# Nanobody substitutions against a zinc ABC transporter ATP-binding protein

The target is a zinc ABC transporter ATP-binding protein from Sporomusaceae, possibly a single domain of it.

Target sequence: MNVFELNDISFSYLQGNVVFEKVTMTIPKGRFLAMVGPNGAGKSTLLKLCVGLLKPNSGVVKVFDTPISQYKDWSKVVYIAQQTLRDRNFPVTVEEVVAMGRVAAVGIGGKLKNADHEMIEEAISTVGLQNLRRRMIGELSGGQQQRVAIAKALAAKPEALLLDEATSGVDTETREAIYDLLRNINRMSGTSIIMVSHDVERIVRYADDIASIDGGLSYYGTASAFQCQCDLRKGNITGQVEWGKRSHA

Starting nanobody, numbered sequentially along the chain: QVQLQESGGGLVQAGGSLRLSCAASGSILSIIYTDWDRQAPGKQRELVATIFSNGRTYYADSVKGRFTISRDNAKNTVYLQMNSLKPEDTAVYYCNALVQIGPGIEDEYWGQGTQVTVSS

Here is the predicted structure of the unmutated complex.
């Protein structure tokens, strides 16, 4: 079973600059996939196509083996857009932000039930913020704010979690802690994880698979095979290495 | 696609009132919160007021007692009633919202801004 499938996807923005041309790829359920590549190469575009925030010019996206135009069970998929760091005056606590992950289940103006509160508590604990639950989110470090965003997503009980630039603006040690947290979530619950990262060197040690986005889809395969290509890029062998497939079928 | 459109800005004398509107359109499942921010020339953008999906509100100290944020869920519209306006309230006012387009699919949206000018 696949969480996402892209079949002959072509996409360009308004000016006709092609981002993707007839890209075919499948993302198996239950894997930790890292999407890597230079800024502006289309990583966020690919995620947005997967969740329907952008429509392809041609081709079909499937979500849990269902064409996206017919897919209705969006409670299984949580997309975390790039987070803006909140200043200390933003008027919500950690637990209030995580509770926002339950809004769809209760509807606007609805009340949280005991089961919702248990899900919120569990999500906060999973990301290691139980001692900060009443802290204002603007008082947190960037890494802690990102953990709050992850907890909010976990409170929705997703089967797939997509993170767009989730580690932007934090130091290397904080990024690795986030990668380790995501790996543990994937391993313990089987939740599919797809994460955009510009930190190729570190995320390859945590992900199962790598998709490299550079002039379209330039690599798609296991992280271990990609690390061999990364070693070649460090000057051992100068040459183009190809693992994954680009579809023109 | 989700769009936010501010309206209601303009020129008003000190002590006067204006009512800003932020209308959200597009495929919207729910709105988690809506902010009003403002930016005066040469200054950083500041949060003015927030309304959350549960109805809780927040106001910056500089506007408490003078400004009221409210919401019409049927119209997906948030209002900012600004009373007892002062020249220092002169700014471009932006609405910003965290919008769900599906149960787990959300993103942050900004309006284009509306000018408020308070003359003495």
């Amino acid at each position: 079973m696949n969480v996402f499938e892209l079949n002959d996807i072509s996409f360009s923005y308004l000016q006709g600059n092609v981002v993707f041309e007839k890209v075919t790829m499948t993302i198996p359920k239950g894997r930790f996939l890292a999407m890597v590549g230079p800024n502006g190469a289309g990583k966020s575009t690919l995620l947005k196509l997967c969740v329907g925030l952008l429509k392809p010019n041609s081709g079909v996206v499937k979500v849990f083996d269902t064409p996206i135009s017919q897919y209705k069970d969006w409670s299984k998929v949580v997309y975390i857009a790039q987070q803006t760091l909140r200043d200390r005056n933003f008027p919500v606590t950690v637990e209030e932000v995580v509770a926002m992950g339950r809004v769809a289940a209760v509807g606007i103006g609805g009340k949280l039930k005991n089961a919702d509160h248990e899900m919120i508590e569990e999500a906060i604990s999973t990301v290691g913020l139980q001692n900060l639950r009443r802290r204002m989110i603007g008082e947190l470090s960037g890494g802690q704010q990102q953990r709050v965003a992850i907890a909010k997503a976990l409170a929705a009980k997703p089967e797939a979690l997509l993170l767009d630039e989730a580690t932007s603006g934090v130091d290397t040690e904080t990024r690795e802690a986030i990668y380790d947290l995501l790996r543990n979530i994937n391993r313990m619950s089987g939740t599919s994880i797809i994460m955009v990262s510009h930190d190729v060197e570190r995320i390859v040690r945590y992900a199962d698979d790598i998709a490299s986005i550079d002039g379209g889809l330039s690599y798609y395969g296991t992280a271990s095979a990609f690390q061999c290509q990364c070693d070649l890029r460090k000057g051992n062998i100068t040459g183009q290495v190809e693992w994954g497939k680009r579809s023109h079928a | 696609q989700v769009q936010l459109q501010e309206s209601g800005g303009g020129l008003v004398q000190a002590g006067g009132s204006l009512r800003l509107s932020c209308a959200a359109s597009g495929s919207i499942l729910s709105i988690i919160y809506t902010d009003w921010d403002r930016q005066a020339p040469g200054k950083q953008r500041e949060l003015v007021a927030t309304i959350f999906s549960n109805g809780r509100t927040y106001y910056a100290d500089s506007v408490k007692g003078r400004f009221t944020i409210s919401r019409d869920n049927a119209k997906n519209t948030v209002y900012l009633q600004m009373n007892s306006l002062k020249p220092e309230d002169t700014a471009v006012y932006y609405c910003n919202a965290l919008v769900q387009i599906g149960p787990g699919i959300e993103d942050e949206y900004w309006g284009q801004g509306t000018q408020v000018t308070v003359s003495s």

All structures and binding effects described here are computed predictions, and none has been measured.

## 1. Ile101Lys and Glu108Phe

With Ile101Lys and Glu108Phe in CDR3, the nanobody comes out about level with the starting design in the prediction. Lys101 rests against target Leu53 as the isoleucine did, probably through the hydrocarbon part of its side chain. Phe108 exchanges a salt bridge with target Arg86 for packing against target Thr84. The exchange may be roughly even, or the two substitutions may offset each other. Neither is kept.

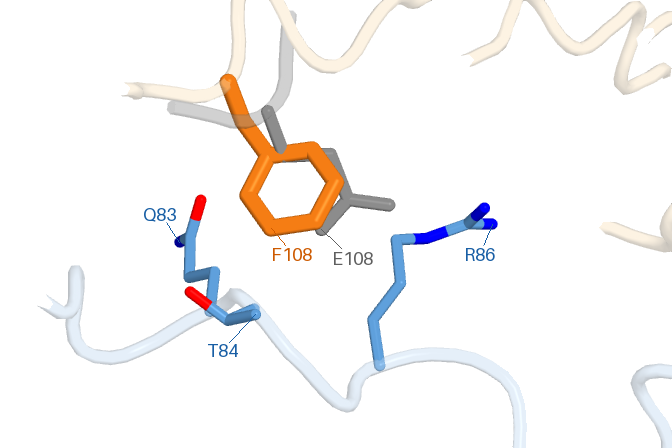
Glu108Phe beside target Gln83, Thr84 and Arg86, with the old side chain in gray, the new one in orange and target residues in blue. The close-ups each come from a single predicted structure, whose polar contacts are dashed; a bond that most other predictions lack is treated as absent in the text.

## 2. Gly102Arg

Gly102Arg, in CDR3, is expected to give a much stronger binder than the starting design. The glycine has no stable contact with the target, whereas the arginine hydrogen-bonds to the backbone of target Val51 and lies against target Trp74. A long side chain with hydrogen-bond donors at its tip can serve both a backbone carbonyl and an aromatic ring, which probably explains the gain. This becomes the best design so far.

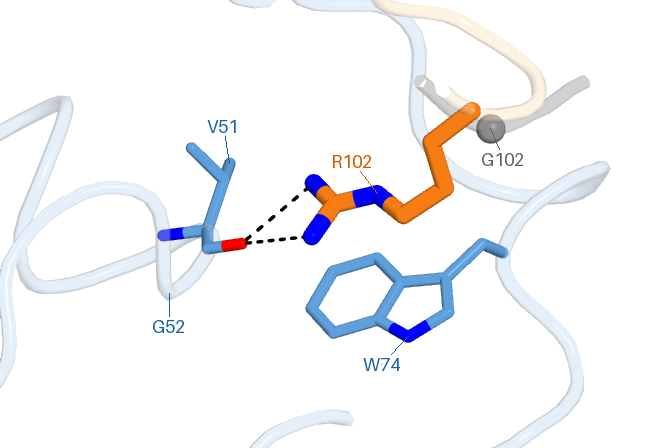
Gly102Arg with target Val51, Gly52 and Trp74.

## 3. Tyr33Val and Asp35Leu

The CDR1 pair Tyr33Val and Asp35Leu comes out behind the best design so far in the prediction. Tyr33 packs against target Phe90, but the shorter valine only grazes that ring and target Leu85. Leu35 contacts Phe90 as the aspartate did. Elsewhere, binder Leu98 gains contact with target Leu85 while binder Leu47 loses Phe90. Looser packing around Phe90 is a plausible cause, although the two substitutions cannot be separated. Both are dropped.

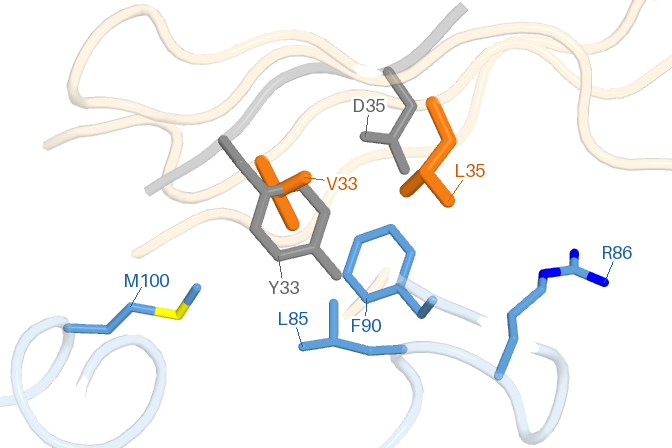
Tyr33Val and Asp35Leu with target Leu85, Arg86, Phe90 and Met100.

## 4. Tyr33Ala and Ile101Val

Combining Tyr33Ala in CDR1 with Ile101Val in CDR3 is expected to make a much weaker binder. Ala33 has no lasting target contact, while Val101 sits more firmly against target Leu53 than the isoleucine did. The pose shifts: binder Leu47 and Thr50 leave target Phe90, and binder Ile32 leaves target Met100. New contacts, from binder Phe52 to target Pro91 and from binder Ile105 to target Trp74 and Val77, apparently do not compensate. Together with step 3, this suggests that position 33 needs a large side chain, though neither step isolates it. The pair is discarded.

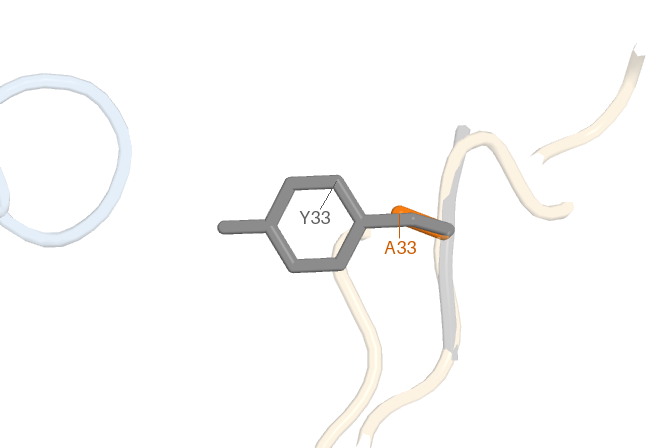
Tyr33Ala, with the old binder laid onto the new pose and no target residue near enough to be drawn.

## 5. Phe52Asp and Tyr58Gly

Phe52Asp and Tyr58Gly, both in CDR2, leave the design far behind in the prediction. Phe52 covers target Phe90, Val92 and Met100, of which the aspartate retains only Phe90. Tyr58 rests on target Pro91, whereas the glycine merely brushes target Asn89. The nanobody moves, and binder Ile32, Tyr33 and Leu47 lose their hold on Met100 or Phe90 as other contacts form. Removing aromatic rings and placing a charge against this nonpolar patch probably undermines the pose. Neither substitution is carried forward.

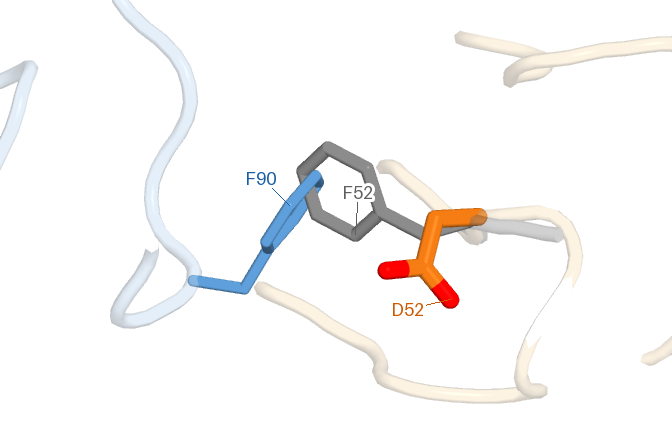
Phe52Asp near target Phe90, with the old binder laid onto the new pose.

## 6. Arg56Lys

The CDR2 variant Arg56Lys is expected to be a weaker binder than the best design so far. Lysine preserves the salt bridge with target Glu96 but loses the hydrogen bond to the backbone of target Pro91. Positive charge alone therefore seems insufficient, and arginine's branched guanidinium group is better shaped to engage both partners. Arg56 stays.

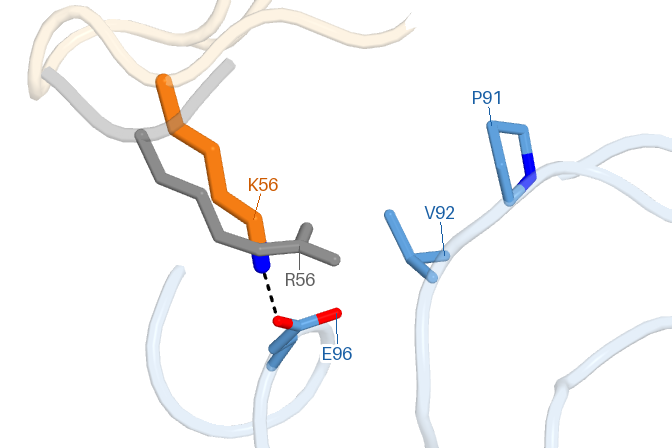
Arg56Lys with target Pro91, Val92 and Glu96.

## 7. Leu29Pro

Leu29Pro, in CDR1, comes out far behind in the prediction. The leucine makes only glancing contact with target Ala104, and the proline is similarly marginal against target Ile108, so the contacts do not explain the loss. Proline restricts the backbone and lacks an amide hydrogen, and it may distort the loop. Leu29 is retained.

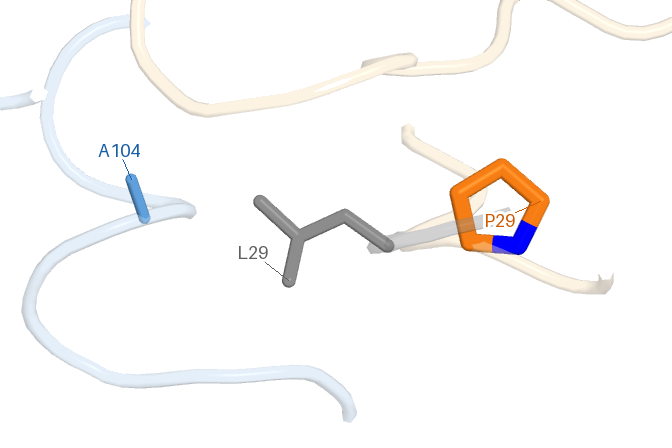
Leu29Pro near target Ala104.

## 8. Asn96Trp

Introducing Asn96Trp at the base of CDR3 is expected to yield a much weaker binder. The asparagine has no persistent target contact in the best design so far. The tryptophan reaches target Arg86, but binder Thr50 loses its contact with target Phe90. The bulky ring may crowd this region and disturb packing that is worth more than the contact it adds. The substitution is not kept.

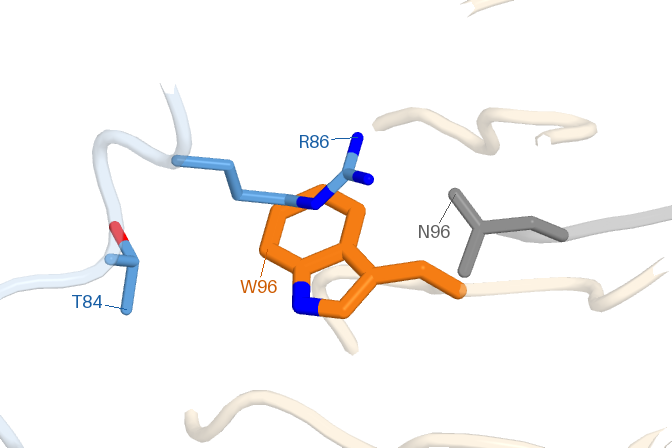
Asn96Trp with target Thr84 and Arg86.

## 9. Gly104Ser and Ile105Val

With Gly104Ser and Ile105Val in CDR3, the design falls far behind in the prediction. Ser104 keeps the backbone-to-backbone hydrogen bond with target Tyr79 and adds contact with target Val78. Val105 stays on target Leu53 but trades target Val51 for Trp74. These modest changes do not clearly account for so large a loss. The loop may need glycine's backbone freedom, isoleucine's extra reach, or both. The original residues remain.

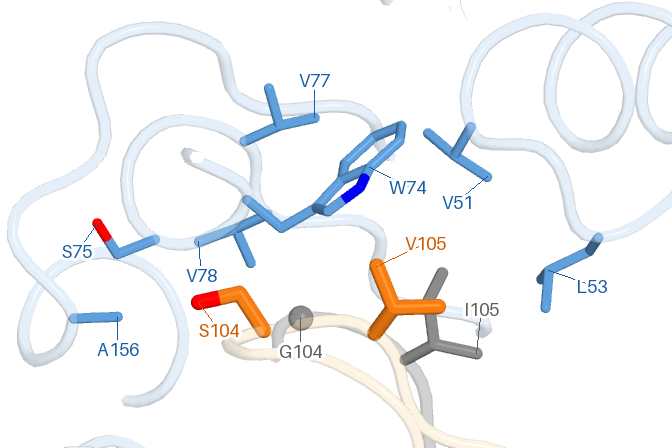
Gly104Ser and Ile105Val with target Val51, Leu53, Trp74, Ser75, Val77, Val78 and Ala156.

## 10. Thr50Arg

A much weaker binder is expected from Thr50Arg in CDR2. The threonine fits against target Phe90, whereas the arginine variant cannot be placed reliably on the target, so its contacts are unknown. A long, charged side chain probably finds no room among the residues around Phe90, and target Arg86 nearby could repel it. Thr50 is kept.

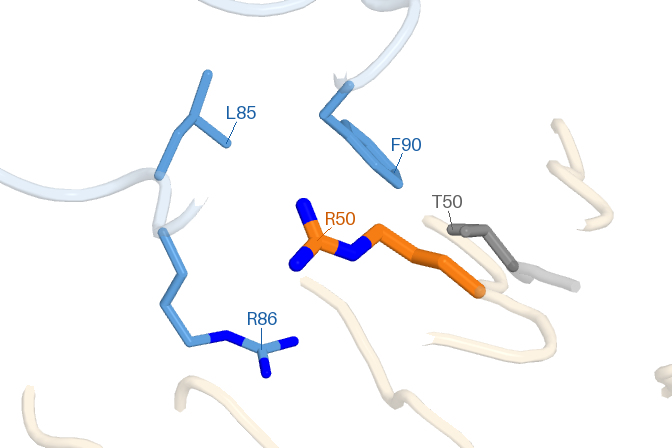
Thr50Arg with target Leu85, Arg86 and Phe90.

## 11. Leu98Gly and Gly104Pro

The CDR3 substitutions Leu98Gly and Gly104Pro together come out far behind in the prediction. Beforehand, Leu98 lightly contacts target Lys152 and Gly104 pairs with the backbone of target Tyr79. Afterwards, the binding orientation is too uncertain to interpret. Proline cannot donate a backbone hydrogen bond or adopt many of glycine's conformations, and removing the leucine may also loosen the loop. Either could be responsible, and both are dropped.

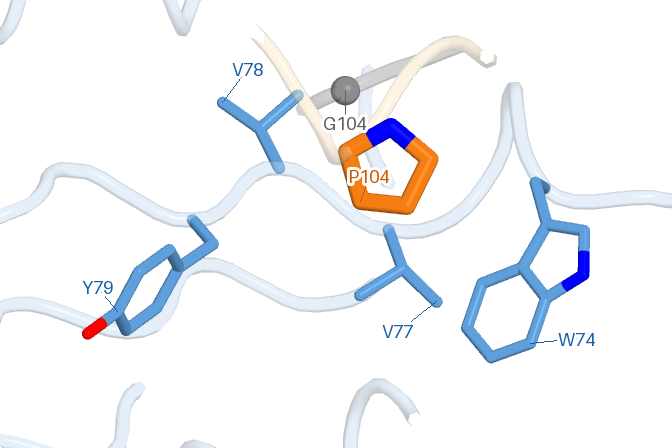
Gly104Pro with target Trp74, Val77, Val78 and Tyr79.

## 12. Asp35Ser

Asp35Ser, in CDR1, is expected to make a stronger binder than the best design so far. The aspartate presses against target Phe90, while the serine makes only light contact with Phe90 and target Arg86. The gain may come from replacing a carboxylate, which is costly to bury beside a nonpolar ring, with a small neutral group that can still hydrogen-bond. Leucine also removes the charge in step 3, but it is bulkier and accompanies Tyr33Val. Ser35 joins Arg102 in the best design so far.

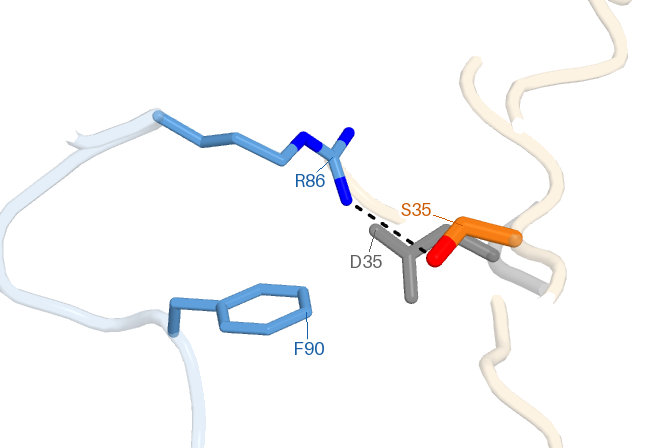
Asp35Ser with target Arg86 and Phe90.

## 13. Ser30Ile and Gln100Leu

Ser30Ile in CDR1 and Gln100Leu in CDR3 bring the design out ahead in the prediction. Ser30 only skims target Val103 and Ile108, whereas Ile30 packs against both and against target Gly107. Leu100 settles onto target Ala104, where the glutamine makes only slight contact with Val103 and Ala104. Nonpolar side chains plausibly suit this hydrophobic helix and adjoining loop better than polar ones, though the share of each substitution is unknown. Both are carried forward.

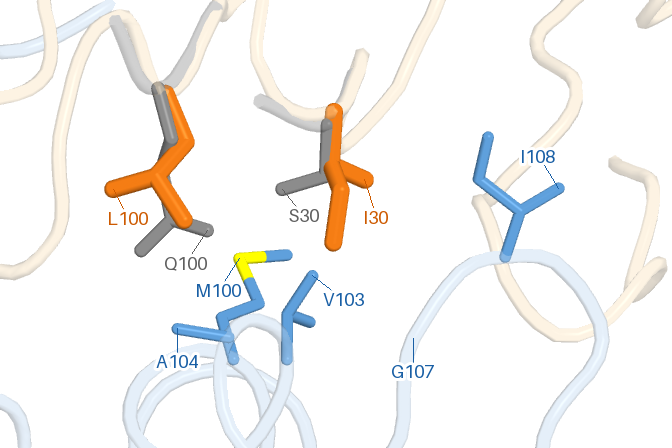
Ser30Ile and Gln100Leu with target Met100, Val103, Ala104, Gly107 and Ile108.

## 14. Ile101Tyr

Ile101Tyr, in CDR3, comes out about even with the best design so far in the prediction. Neither side chain holds a consistent target contact in this design, and binder Pro103 loses its contact with target Trp74 at no evident net cost. As in step 1, position 101 appears tolerant of change. The isoleucine stays.

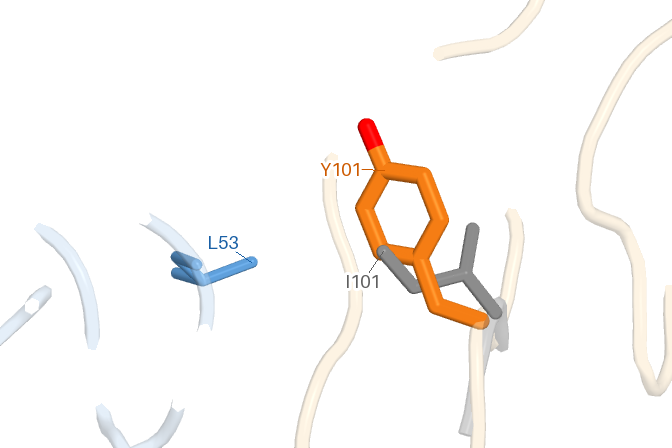
Ile101Tyr near target Leu53.

## Final design and target preferences

The best design overall, from step 13, carries Ser30Ile, Asp35Ser, Gln100Leu and Gly102Arg. It has a confidently modelled interface and is expected to be a much stronger binder than the starting nanobody.

Final sequence: QVQLQESGGGLVQAGGSLRLSCAASGSILIIIYTSWDRQAPGKQRELVATIFSNGRTYYADSVKGRFTISRDNAKNTVYLQMNSLKPEDTAVYYCNALVLIRPGIEDEYWGQGTQVTVSS

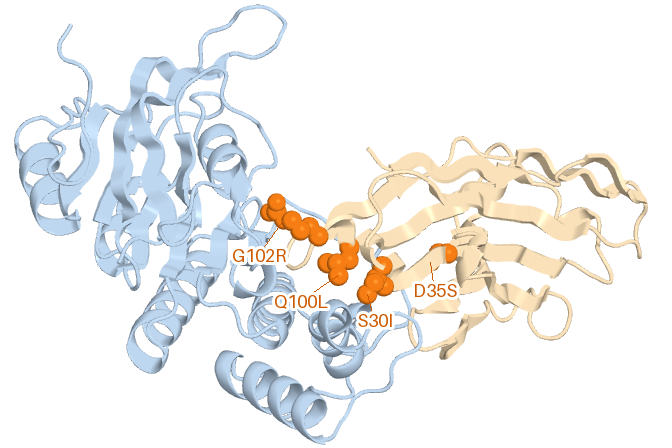
The whole final complex, with the target in pale blue, the binder in pale orange and side chains that differ from the start as orange spheres.

The predictions favor close, largely nonpolar coverage of target Phe90, Pro91, Val92 and Met100. The binder supplies this through aromatic Tyr33, Phe52 and Tyr58, aliphatic Ile32 and Leu47, and compact Thr50. Binder Ile30 and Leu100, favored as a pair, extend the coverage to target Val103, Ala104 and Ile108.

Arginine is favored at binder positions 56 and 102, where it combines a hydrogen bond to the target backbone with a side-chain interaction, to target Glu96 and Trp74 respectively. Small polar residues suit binder positions 35 and 96, both of which hydrogen-bond to target Arg86 in the final model. Binder Asp37 and Glu108 form salt bridges with that arginine, although Asp37 also lies near the like charge of target Asp87. Further along the interface, binder Gly104 pairs with the target Tyr79 backbone, Ile105 covers target Val51 and Leu53, and Glu106 bridges to target Lys152.

The predictions disfavor proline at binder position 29, arginine at 50, lysine at 56 and tryptophan at 96. On the evidence of paired substitutions, they also argue against shrinking the aromatic residues around target Phe90 and Pro91 or altering the binder's Gly104–Ile105 segment.